Interviewer: What surface does this minibinder cover on its target, UniProt Q56419?

The target sequence: MEGRTLEEVQEEVFKRHGVLVPKKELEDLAKALEEAGLLLTEKVEARLKEEEEKLKRERPMRLAGLSYPEGEREARAFLEAFRASYPGEGEEARVLLMPHLEPSRVPEVYGAALAALEKTPPPERIYLVGVAHRPLKEKAAALPVPFQTPFGPALPDLPALQALDALLPFELFNTPLAFREEHSLELPLFFLKGRFPEARVLPLLVARRSPELGEALKVVLRDFPGLLVLAVDLSHVGPRFGDTPLTRTLAEEARRRDLGFLERLAEGEPEAALAFLGANPTRIDGVEVVASLLPLLRERKGKVLAHRLDLEAPTLSAVGAGTLVL

The starting binder: SDEEKIRELAEKLAKLAQELAELAAQGEDPEELEKKMEEFIRVVLELYELTKEKNNPEAEYWLEMALELVWEFLDAFREGNVEDAVELLMYIAEAAEMLAEALS

Structure prediction before any mutation:
Amino acid sequence: MEGRTLEEVQEEVFKRHGVLVPKKELEDLAKALEEAGLLLTEKVEARLKEEEEKLKRERPMRLAGLSYPEGEREARAFLEAFRASYPGEGEEARVLLMPHLEPSRVPEVYGAALAALEKTPPPERIYLVGVAHRPLKEKAAALPVPFQTPFGPALPDLPALQALDALLPFELFNTPLAFREEHSLELPLFFLKGRFPEARVLPLLVARRSPELGEALKVVLRDFPGLLVLAVDLSHVGPRFGDTPLTRTLAEEARRRDLGFLERLAEGEPEAALAFLGANPTRIDGVEVVASLLPLLRERKGKVLAHRLDLEAPTLSAVGAGTLVL
Amino acid sequence: SDEEKIRELAEKLAKLAQELAELAAQGEDPEELEKKMEEFIRVVLELYELTKEKNNPEAEYWLEMALELVWEFLDAFREGNVEDAVELLMYIAEAAEMLAEALS
Repeated sequence: MEGRTLEEVQEEVFKRHGVLVPKKELEDLAKALEEAGLLLTEKVEARLKEEEEKLKRERPMRLAGLSYPEGEREARAFLEAFRASYPGEGEEARVLLMPHLEPSRVPEVYGAALAALEKTPPPERIYLVGVAHRPLKEKAAALPVPFQTPFGPALPDLPALQALDALLPFELFNTPLAFREEHSLELPLFFLKGRFPEARVLPLLVARRSPELGEALKVVLRDFPGLLVLAVDLSHVGPRFGDTPLTRTLAEEARRRDLGFLERLAEGEPEAALAFLGANPTRIDGVEVVASLLPLLRERKGKVLAHRLDLEAPTLSAVGAGTLVL
Repeated sequence: SDEEKIRELAEKLAKLAQELAELAAQGEDPEELEKKMEEFIRVVLELYELTKEKNNPEAEYWLEMALELVWEFLDAFREGNVEDAVELLMYIAEAAEMLAEALS
């Protein structure tokens, strides 16, 4: 490793992963970090502490005006446009798997989720289970505060959250900062709150597979019935994810892998779905969520409503998204 | 063993992320910063190659998180968001420490 030039390292990265990190970008980063000085670390730490205190009271919108409209009227029109992008009918869901990928990239996949919600009786509460994109101190976490949306606050189901916390071998309310920018909750919540404005929410994140979470949720769901939502993306392929550049063959394989996984879940066989993935060069974003929630997925049959492998041409990469009702 | 090598690289990644954040705080040696960044990128790629095909789901989770955080860090840099870049280096260091812990 020592003795290679930066250019030699960059060329190896490009050959292996199809991503070039230009020397100028590294030099600009070095200059920017040098200019920031000692006060920057203290400012970041102070900002994080302030934001953590705010998150003990509410979780504000972070993606309004970026991924969805900020105003309520425009947000309702946005929902209707997404529903229209999926021409099919939905089916009633007790469990809904939906993406958290940028909505404009997979509009019909979100439209399929809306179609399922149309067939689903309004629940008293929604168990919204996303994927932690920041470190958690435990295998899973929740944030028991209102989440702001263009449709008003999504209120937490405090009794159900407290019951869940009491059943776990770890403190459930453990990492507020992990929720600050977590799009795997915010993006699905926009759609869910728009369709079920009276439902309370259990906003949950999974970091690492937790069989204890699944067993505890099975108990809590008996006393606090509701809709279970797995807010997960599927295959991650290409150089952005440490793989070779995407080819037509690799894209076809990723699509087949995604559909094979979803179809096994739809057969009520979540262990078989996990085993089907096996050792692969790429990961499915939601594997830890599915592996945690096995007791809630076993023997529950359903249907795959939609799938797209979203191609990201600039990075020669792709992410899969799907909608499954159980 | 392969697990011992992966743990050592994870510890090195955590140290490199911390050093990058501290070099930003000190602002004294741009040549050293460039060398640290180069090594940081190489360690991330080496860890990814070594943990592929392993049956250690927890270690694979933390490596995947670290890789995603590296891409967010580069995006923050391109946008000129130096404060966000430093924050992301702190998260990368934490993910790397958890990777090392998963392998101990």

Designer: It covers leucine-rich helices near the target's N terminus and neighbouring loops bearing Arg134, Pro135, Arg208 and Arg240. All structures and binding outcomes here are computed, not measured.

Interviewer: The opening round puts leucine in place of Met37 and valine in place of Ile41, in binder helix 2. What happens?

Designer: Met37 rests on target Leu26, while Ile41 grazes target Val13 and Leu26. Predicted affinity is about unchanged, so the starting design remains the parent, the best so far. The binder sits differently, and neither new residue holds a contact.

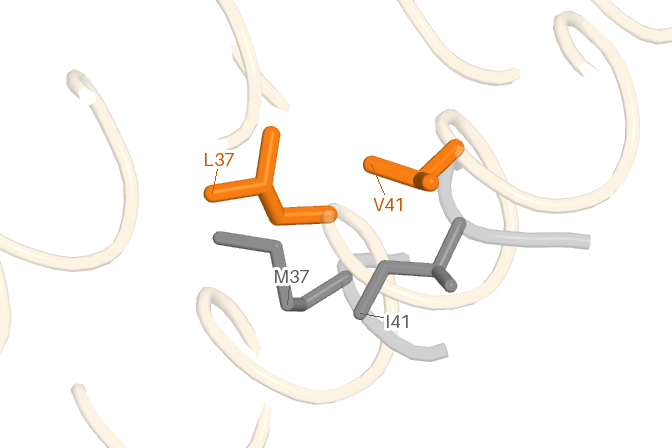
Leucine in place of Met37 and valine in place of Ile41, old side chains gray and overlaid on the new pose, new ones orange, with no target residue (otherwise blue) near enough to draw. In every panel, a dashed line is a polar contact in that particular model; a bond that most other predictions lack is treated as absent in the text.

Interviewer: What about arginine in place of Lys52 and glutamine in place of Glu64?

Designer: Lys52, in a loop, pairs with target Asp243, and Glu64, in helix 3, with target Arg283. The design scores level with the parent. Arg52 keeps its salt bridge and bonds to the target's Gly242 backbone, while Gln64 hydrogen-bonds to target Arg283, perhaps an even trade.

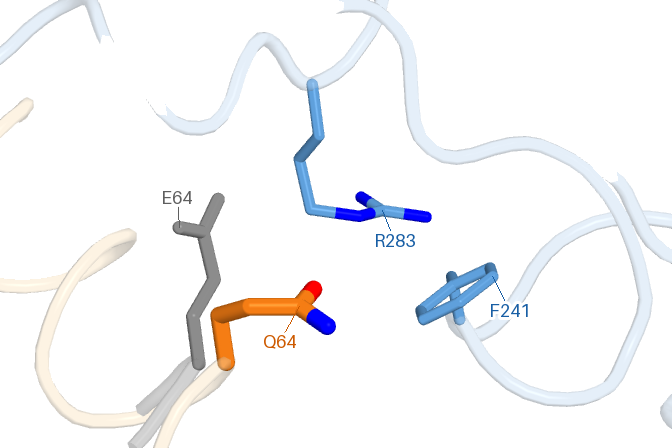
Glutamine in place of Glu64, with target Phe241 and Arg283.

Interviewer: And leucine in place of Met37, valine in place of Ile41 and methionine in place of Lys54?

Designer: The first two start beside target Leu26, and loop residue Lys54 has no lasting contact. Predicted affinity increases, making this the parent. Leu37 lies against target Leu29 and Ala30, and Val41 against target Leu6, Val21 and Leu26, a plausible hydrophobic fit. Only Met54 distinguishes this from the opening round, yet it has no target partner to explain the difference.

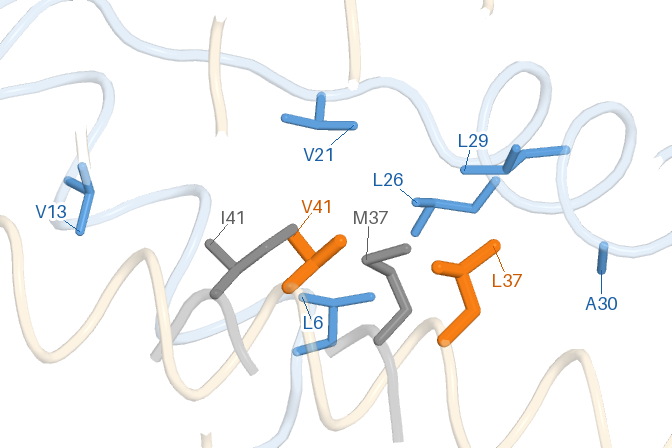
Leucine in place of Met37 and valine in place of Ile41, with target Leu6, Val21, Leu26, Leu29 and Ala30.

Interviewer: How do lysine in place of Glu34 and lysine in place of Arg42 fare?

Designer: In helix 2, Glu34 sits near the like-charged target Glu27, and Arg42 leans on target Glu2 and Leu6. The predicted loss is large. The binder shifts, Lys34 finds no steady partner, Lys42 meets target Gln10, and Leu37 leaves target Leu29. The pair may unseat this helix.

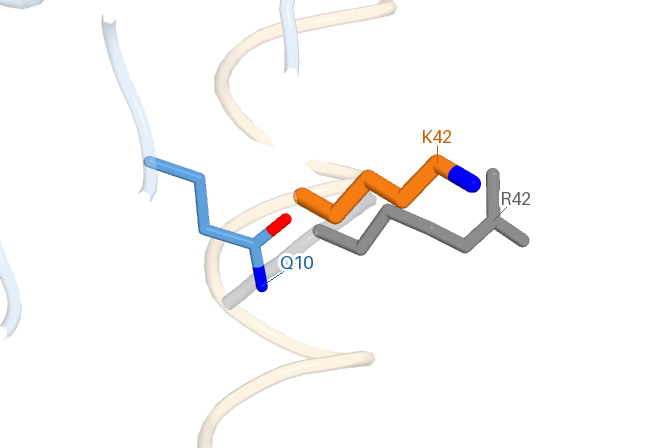
Lysine in place of Arg42, with target Gln10 and the old binder overlaid on the new pose.

Interviewer: What does tyrosine in place of Thr51 do?

Designer: This loop threonine just brushes target Gly242. Predicted affinity holds steady. The ring settles against that glycine, but binder Glu38 loses its salt bridge to target Lys23, possibly offsetting it.

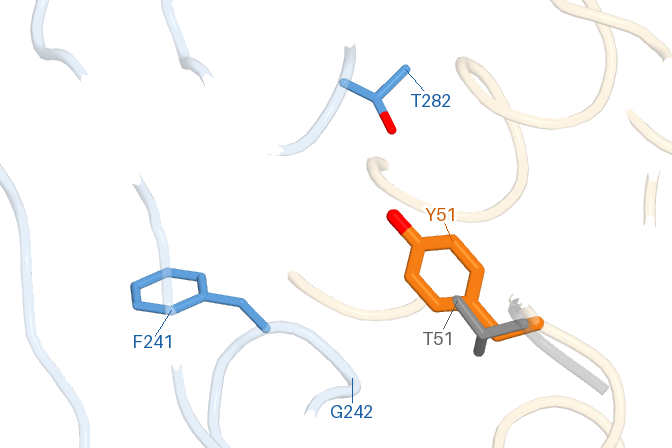
Tyrosine in place of Thr51, with target Phe241, Gly242 and Thr282.

Interviewer: And lysine in place of Glu34 with arginine in place of Lys52?

Designer: Glu34 faces target Glu27, and Lys52 now scarcely reaches target Asp243. There is no clear predicted change, so the parent stays. Both new residues form salt bridges with those acids, but such pairs may gain little over contact with water.

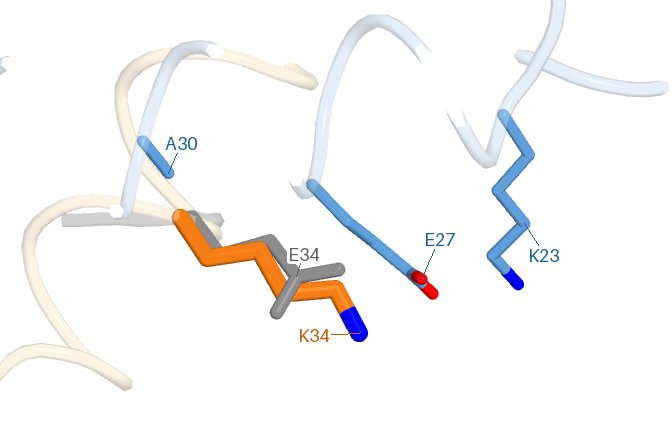
Lysine in place of Glu34, with target Lys23, Glu27 and Ala30.

Interviewer: What about glycine in place of Ala25, in helix 1?

Designer: Ala25 lightly touches target Leu38. The variant is expected to be a stronger binder and becomes the parent. Gly25 makes a backbone-to-backbone hydrogen bond with that leucine. Removing the methyl may ease the approach, although alanine makes the same bond in the starting design.

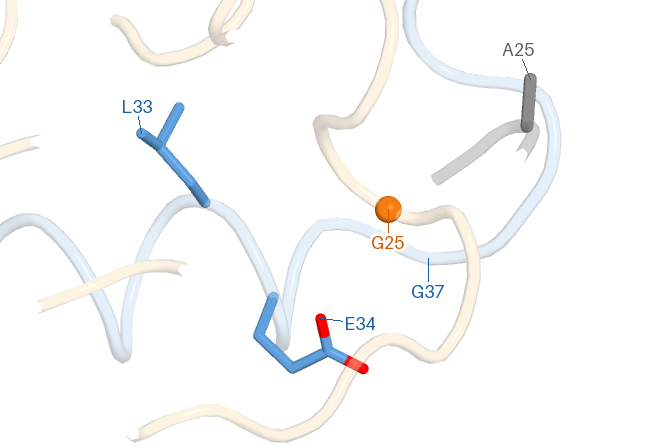
Glycine in place of Ala25, with target Leu33, Glu34 and Gly37 and the old binder overlaid on the new pose.

Interviewer: And aspartate in place of Glu60, in helix 3?

Designer: Glu60 has no stable target partner. Predicted affinity decreases. Asp60 grazes target Arg283, while binder Val41 loses target Val21 and Leu26. Aspartate suits helices less well than glutamate, which might disturb the fit indirectly.

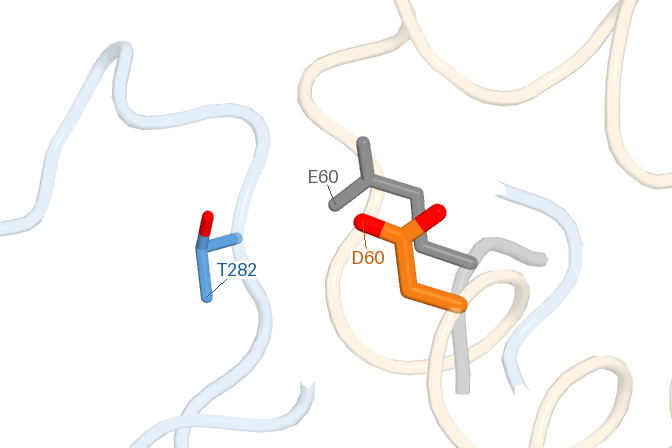
Aspartate in place of Glu60, with target Thr282.

Interviewer: Suppose a round combines lysine in place of Glu34, aspartate in place of Glu94, arginine in place of Met98 and aspartate in place of Ser104?

Designer: Glu34 pairs with target Lys23 beside Glu27, and Glu94, in helix 4, rests on target Pro135. The others lack steady contacts. This scores below the parent. Lys34 pairs with target Glu27, Asp94 keeps the proline contact, and Arg98 bonds to the target's Leu136 backbone near Arg208. Binder Asp75 loses its bridge to target Arg240, which may contribute, but no single mutation can be blamed.

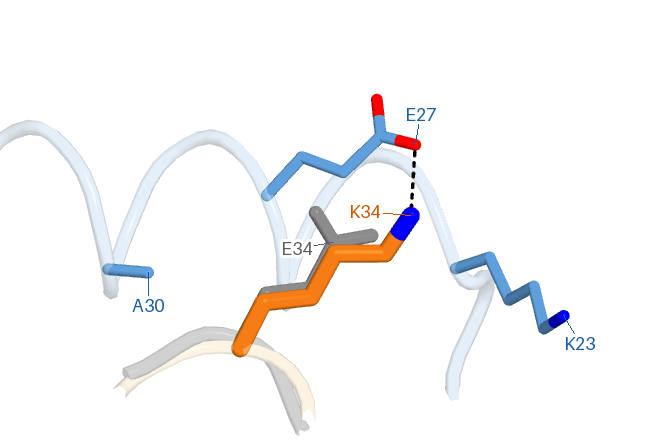
Lysine in place of Glu34, with target Lys23, Glu27 and Ala30.

Interviewer: What about arginine in place of Met98 alone?

Designer: Met98, in helix 4, makes no lasting contact. Predicted affinity stays about the same. Arg98 again bonds to the target's Leu136 backbone, but repulsion from target Arg208 may cancel the benefit.

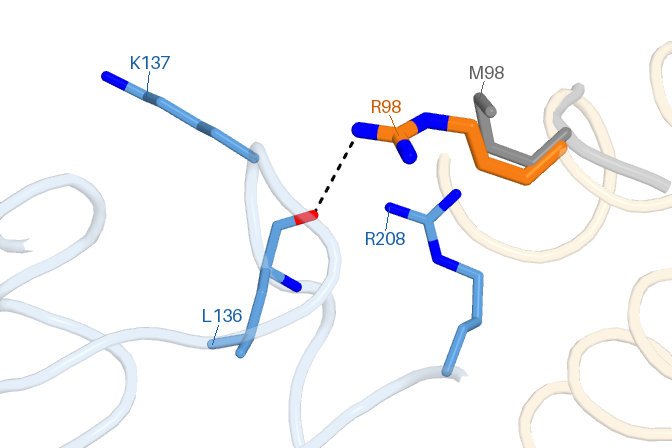
Arginine in place of Met98, with target Leu136, Lys137 and Arg208.

Interviewer: And arginine in place of Lys52, aspartate in place of Asn55, isoleucine in place of Leu67 and methionine in place of Leu74?

Designer: Among these loop and helix 3 residues, only Leu67 reaches the target, faintly, at Gly242. The design scores alongside the parent and is not kept. Arg52 lies along target Pro281 to Arg283, Met74 meets target Glu25, Ile67 remains marginal and Asp55 has no partner. Salt bridges lost elsewhere may balance the additions.

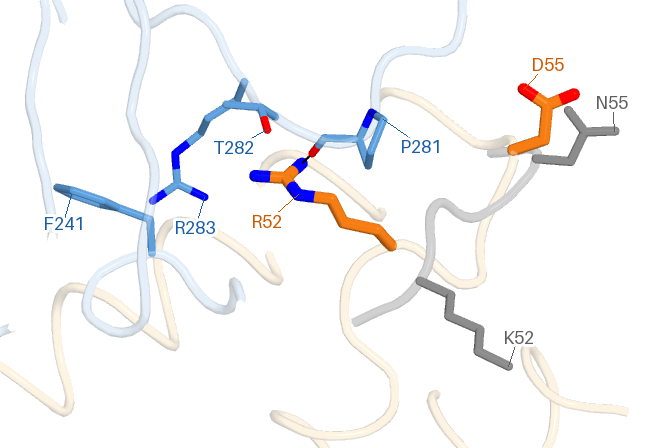
Arginine in place of Lys52 and aspartate in place of Asn55, with target Phe241, Pro281, Thr282 and Arg283.

Interviewer: What follows from isoleucine in place of Val41, lysine in place of Met54 and isoleucine in place of Leu67?

Designer: Val41 nestles against target Leu6, Val21 and Leu26, Met54 has no partner, and Leu67 skims target Gly242. The combination is expected to reduce affinity. Ile41 keeps valine's neighbours, and the other two engage little or nothing. The cost may lie elsewhere, as binder Trp71 and Asp75 lose contacts with target Arg240, and binder Glu58 with target Arg208.

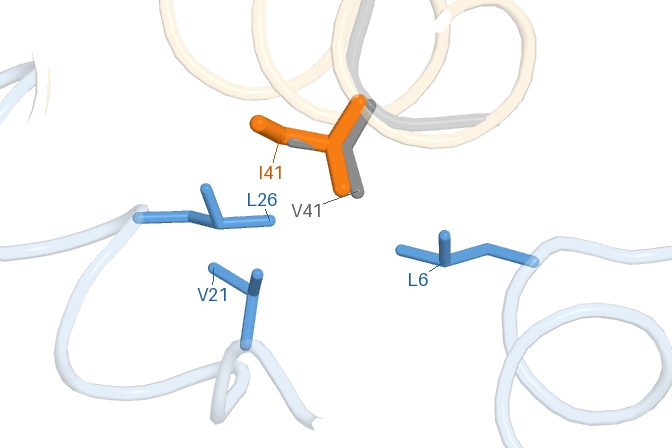
Isoleucine in place of Val41, with target Leu6, Val21 and Leu26.

Interviewer: How about phenylalanine in place of Val44, aspartate in place of Thr51, arginine in place of Lys52 and lysine in place of Met54?

Designer: Of these residues in helix 2 and the following loop, only Thr51 holds the target, through the Gly242 backbone. The result is a predicted gain and a new parent. None of the new side chains makes steady target contact, but binder Glu68 gains a salt bridge to target Arg240. The effect may be indirect, and the credit belongs to the group.

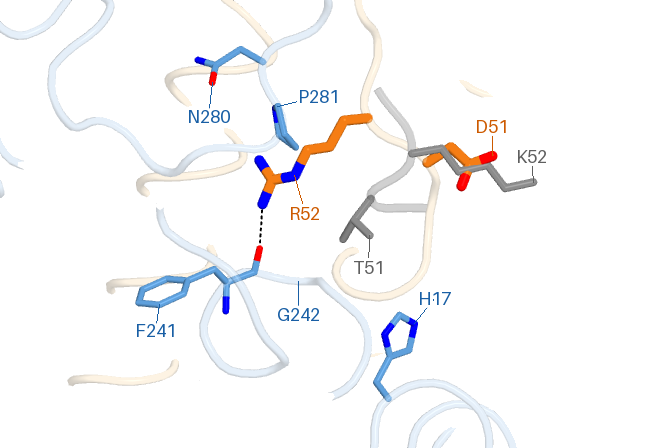
Arginine in place of Lys52 and aspartate in place of Thr51, with target His17, Phe241, Gly242 and Pro281.

Interviewer: And tyrosine in place of Glu94?

Designer: Glu94 lies against target Pro135. There is a slight predicted loss. Tyr94 covers the same proline, while the backbone bonds of binder Gly25 change partners. The contacts offer no clear explanation.

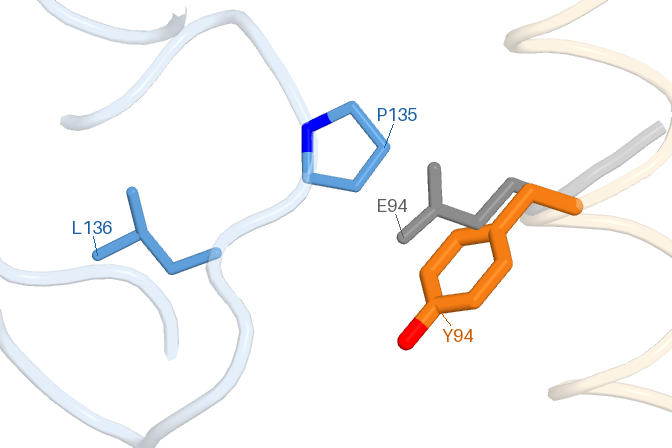
Tyrosine in place of Glu94, with target Pro135 and Leu136.

Interviewer: What about isoleucine in place of Val41 with glutamine in place of Glu64?

Designer: Val41 touches target Leu6, Val21 and Leu26, and Glu64 rests on target Arg283. This is expected to be a much weaker binder. Ile41 meets target Phe14 instead, and Gln64 only skims target Phe241. Disruption at both sites probably matters, though their shares cannot be separated.

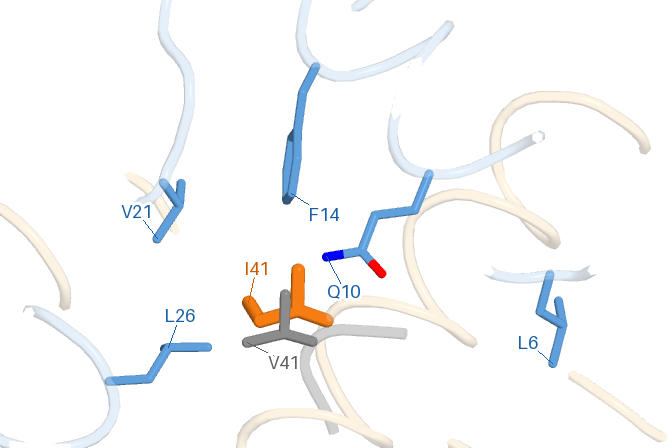
Isoleucine in place of Val41, with target Leu6, Phe14, Val21 and Leu26.

Interviewer: Which design comes out best overall?

Designer: The one carrying Gly25, Leu37, Val41, Phe44, Asp51 and Arg52, with Lys54 restored. Its predicted affinity is far above the start's, and its modelled interface is confident.

Its sequence: SDEEKIRELAEKLAKLAQELAELAGQGEDPEELEKKLEEFVRVFLELYELDREKNNPEAEYWLEMALELVWEFLDAFREGNVEDAVELLMYIAEAAEMLAEALS

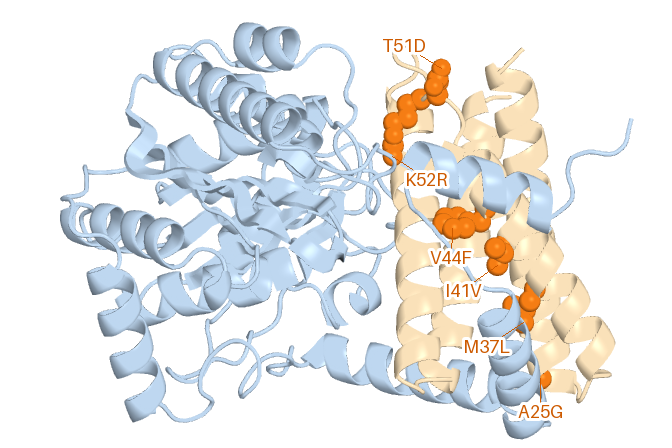
The final complex, target pale blue and binder pale orange, with side chains that differ from the start as orange spheres.

Interviewer: So what does this target want from a binder?

Designer: The predictions favor glycine at binder position 25, close to the target backbone, and aliphatic Leu37 and Val41 against the hydrophobic helices, though that pair helps only in combination. Phe44, Asp51, Arg52 and Lys54 are likewise favored as a set.

Unchanged binder residues carry much of the modelled interface. Tyr61, Trp62, Met65, Trp71 and Tyr91 cover the target's loops, while Glu58, Glu68, Glu72, Asp75 and Glu87 pair with its arginines.

The predictions disfavor aspartate at 60, lysines at 34 and 42 together, the combinations restoring isoleucine at 41 and, mildly, tyrosine at 94. An extra salt bridge or hydrogen bond alone is no reason to expect a stronger binder.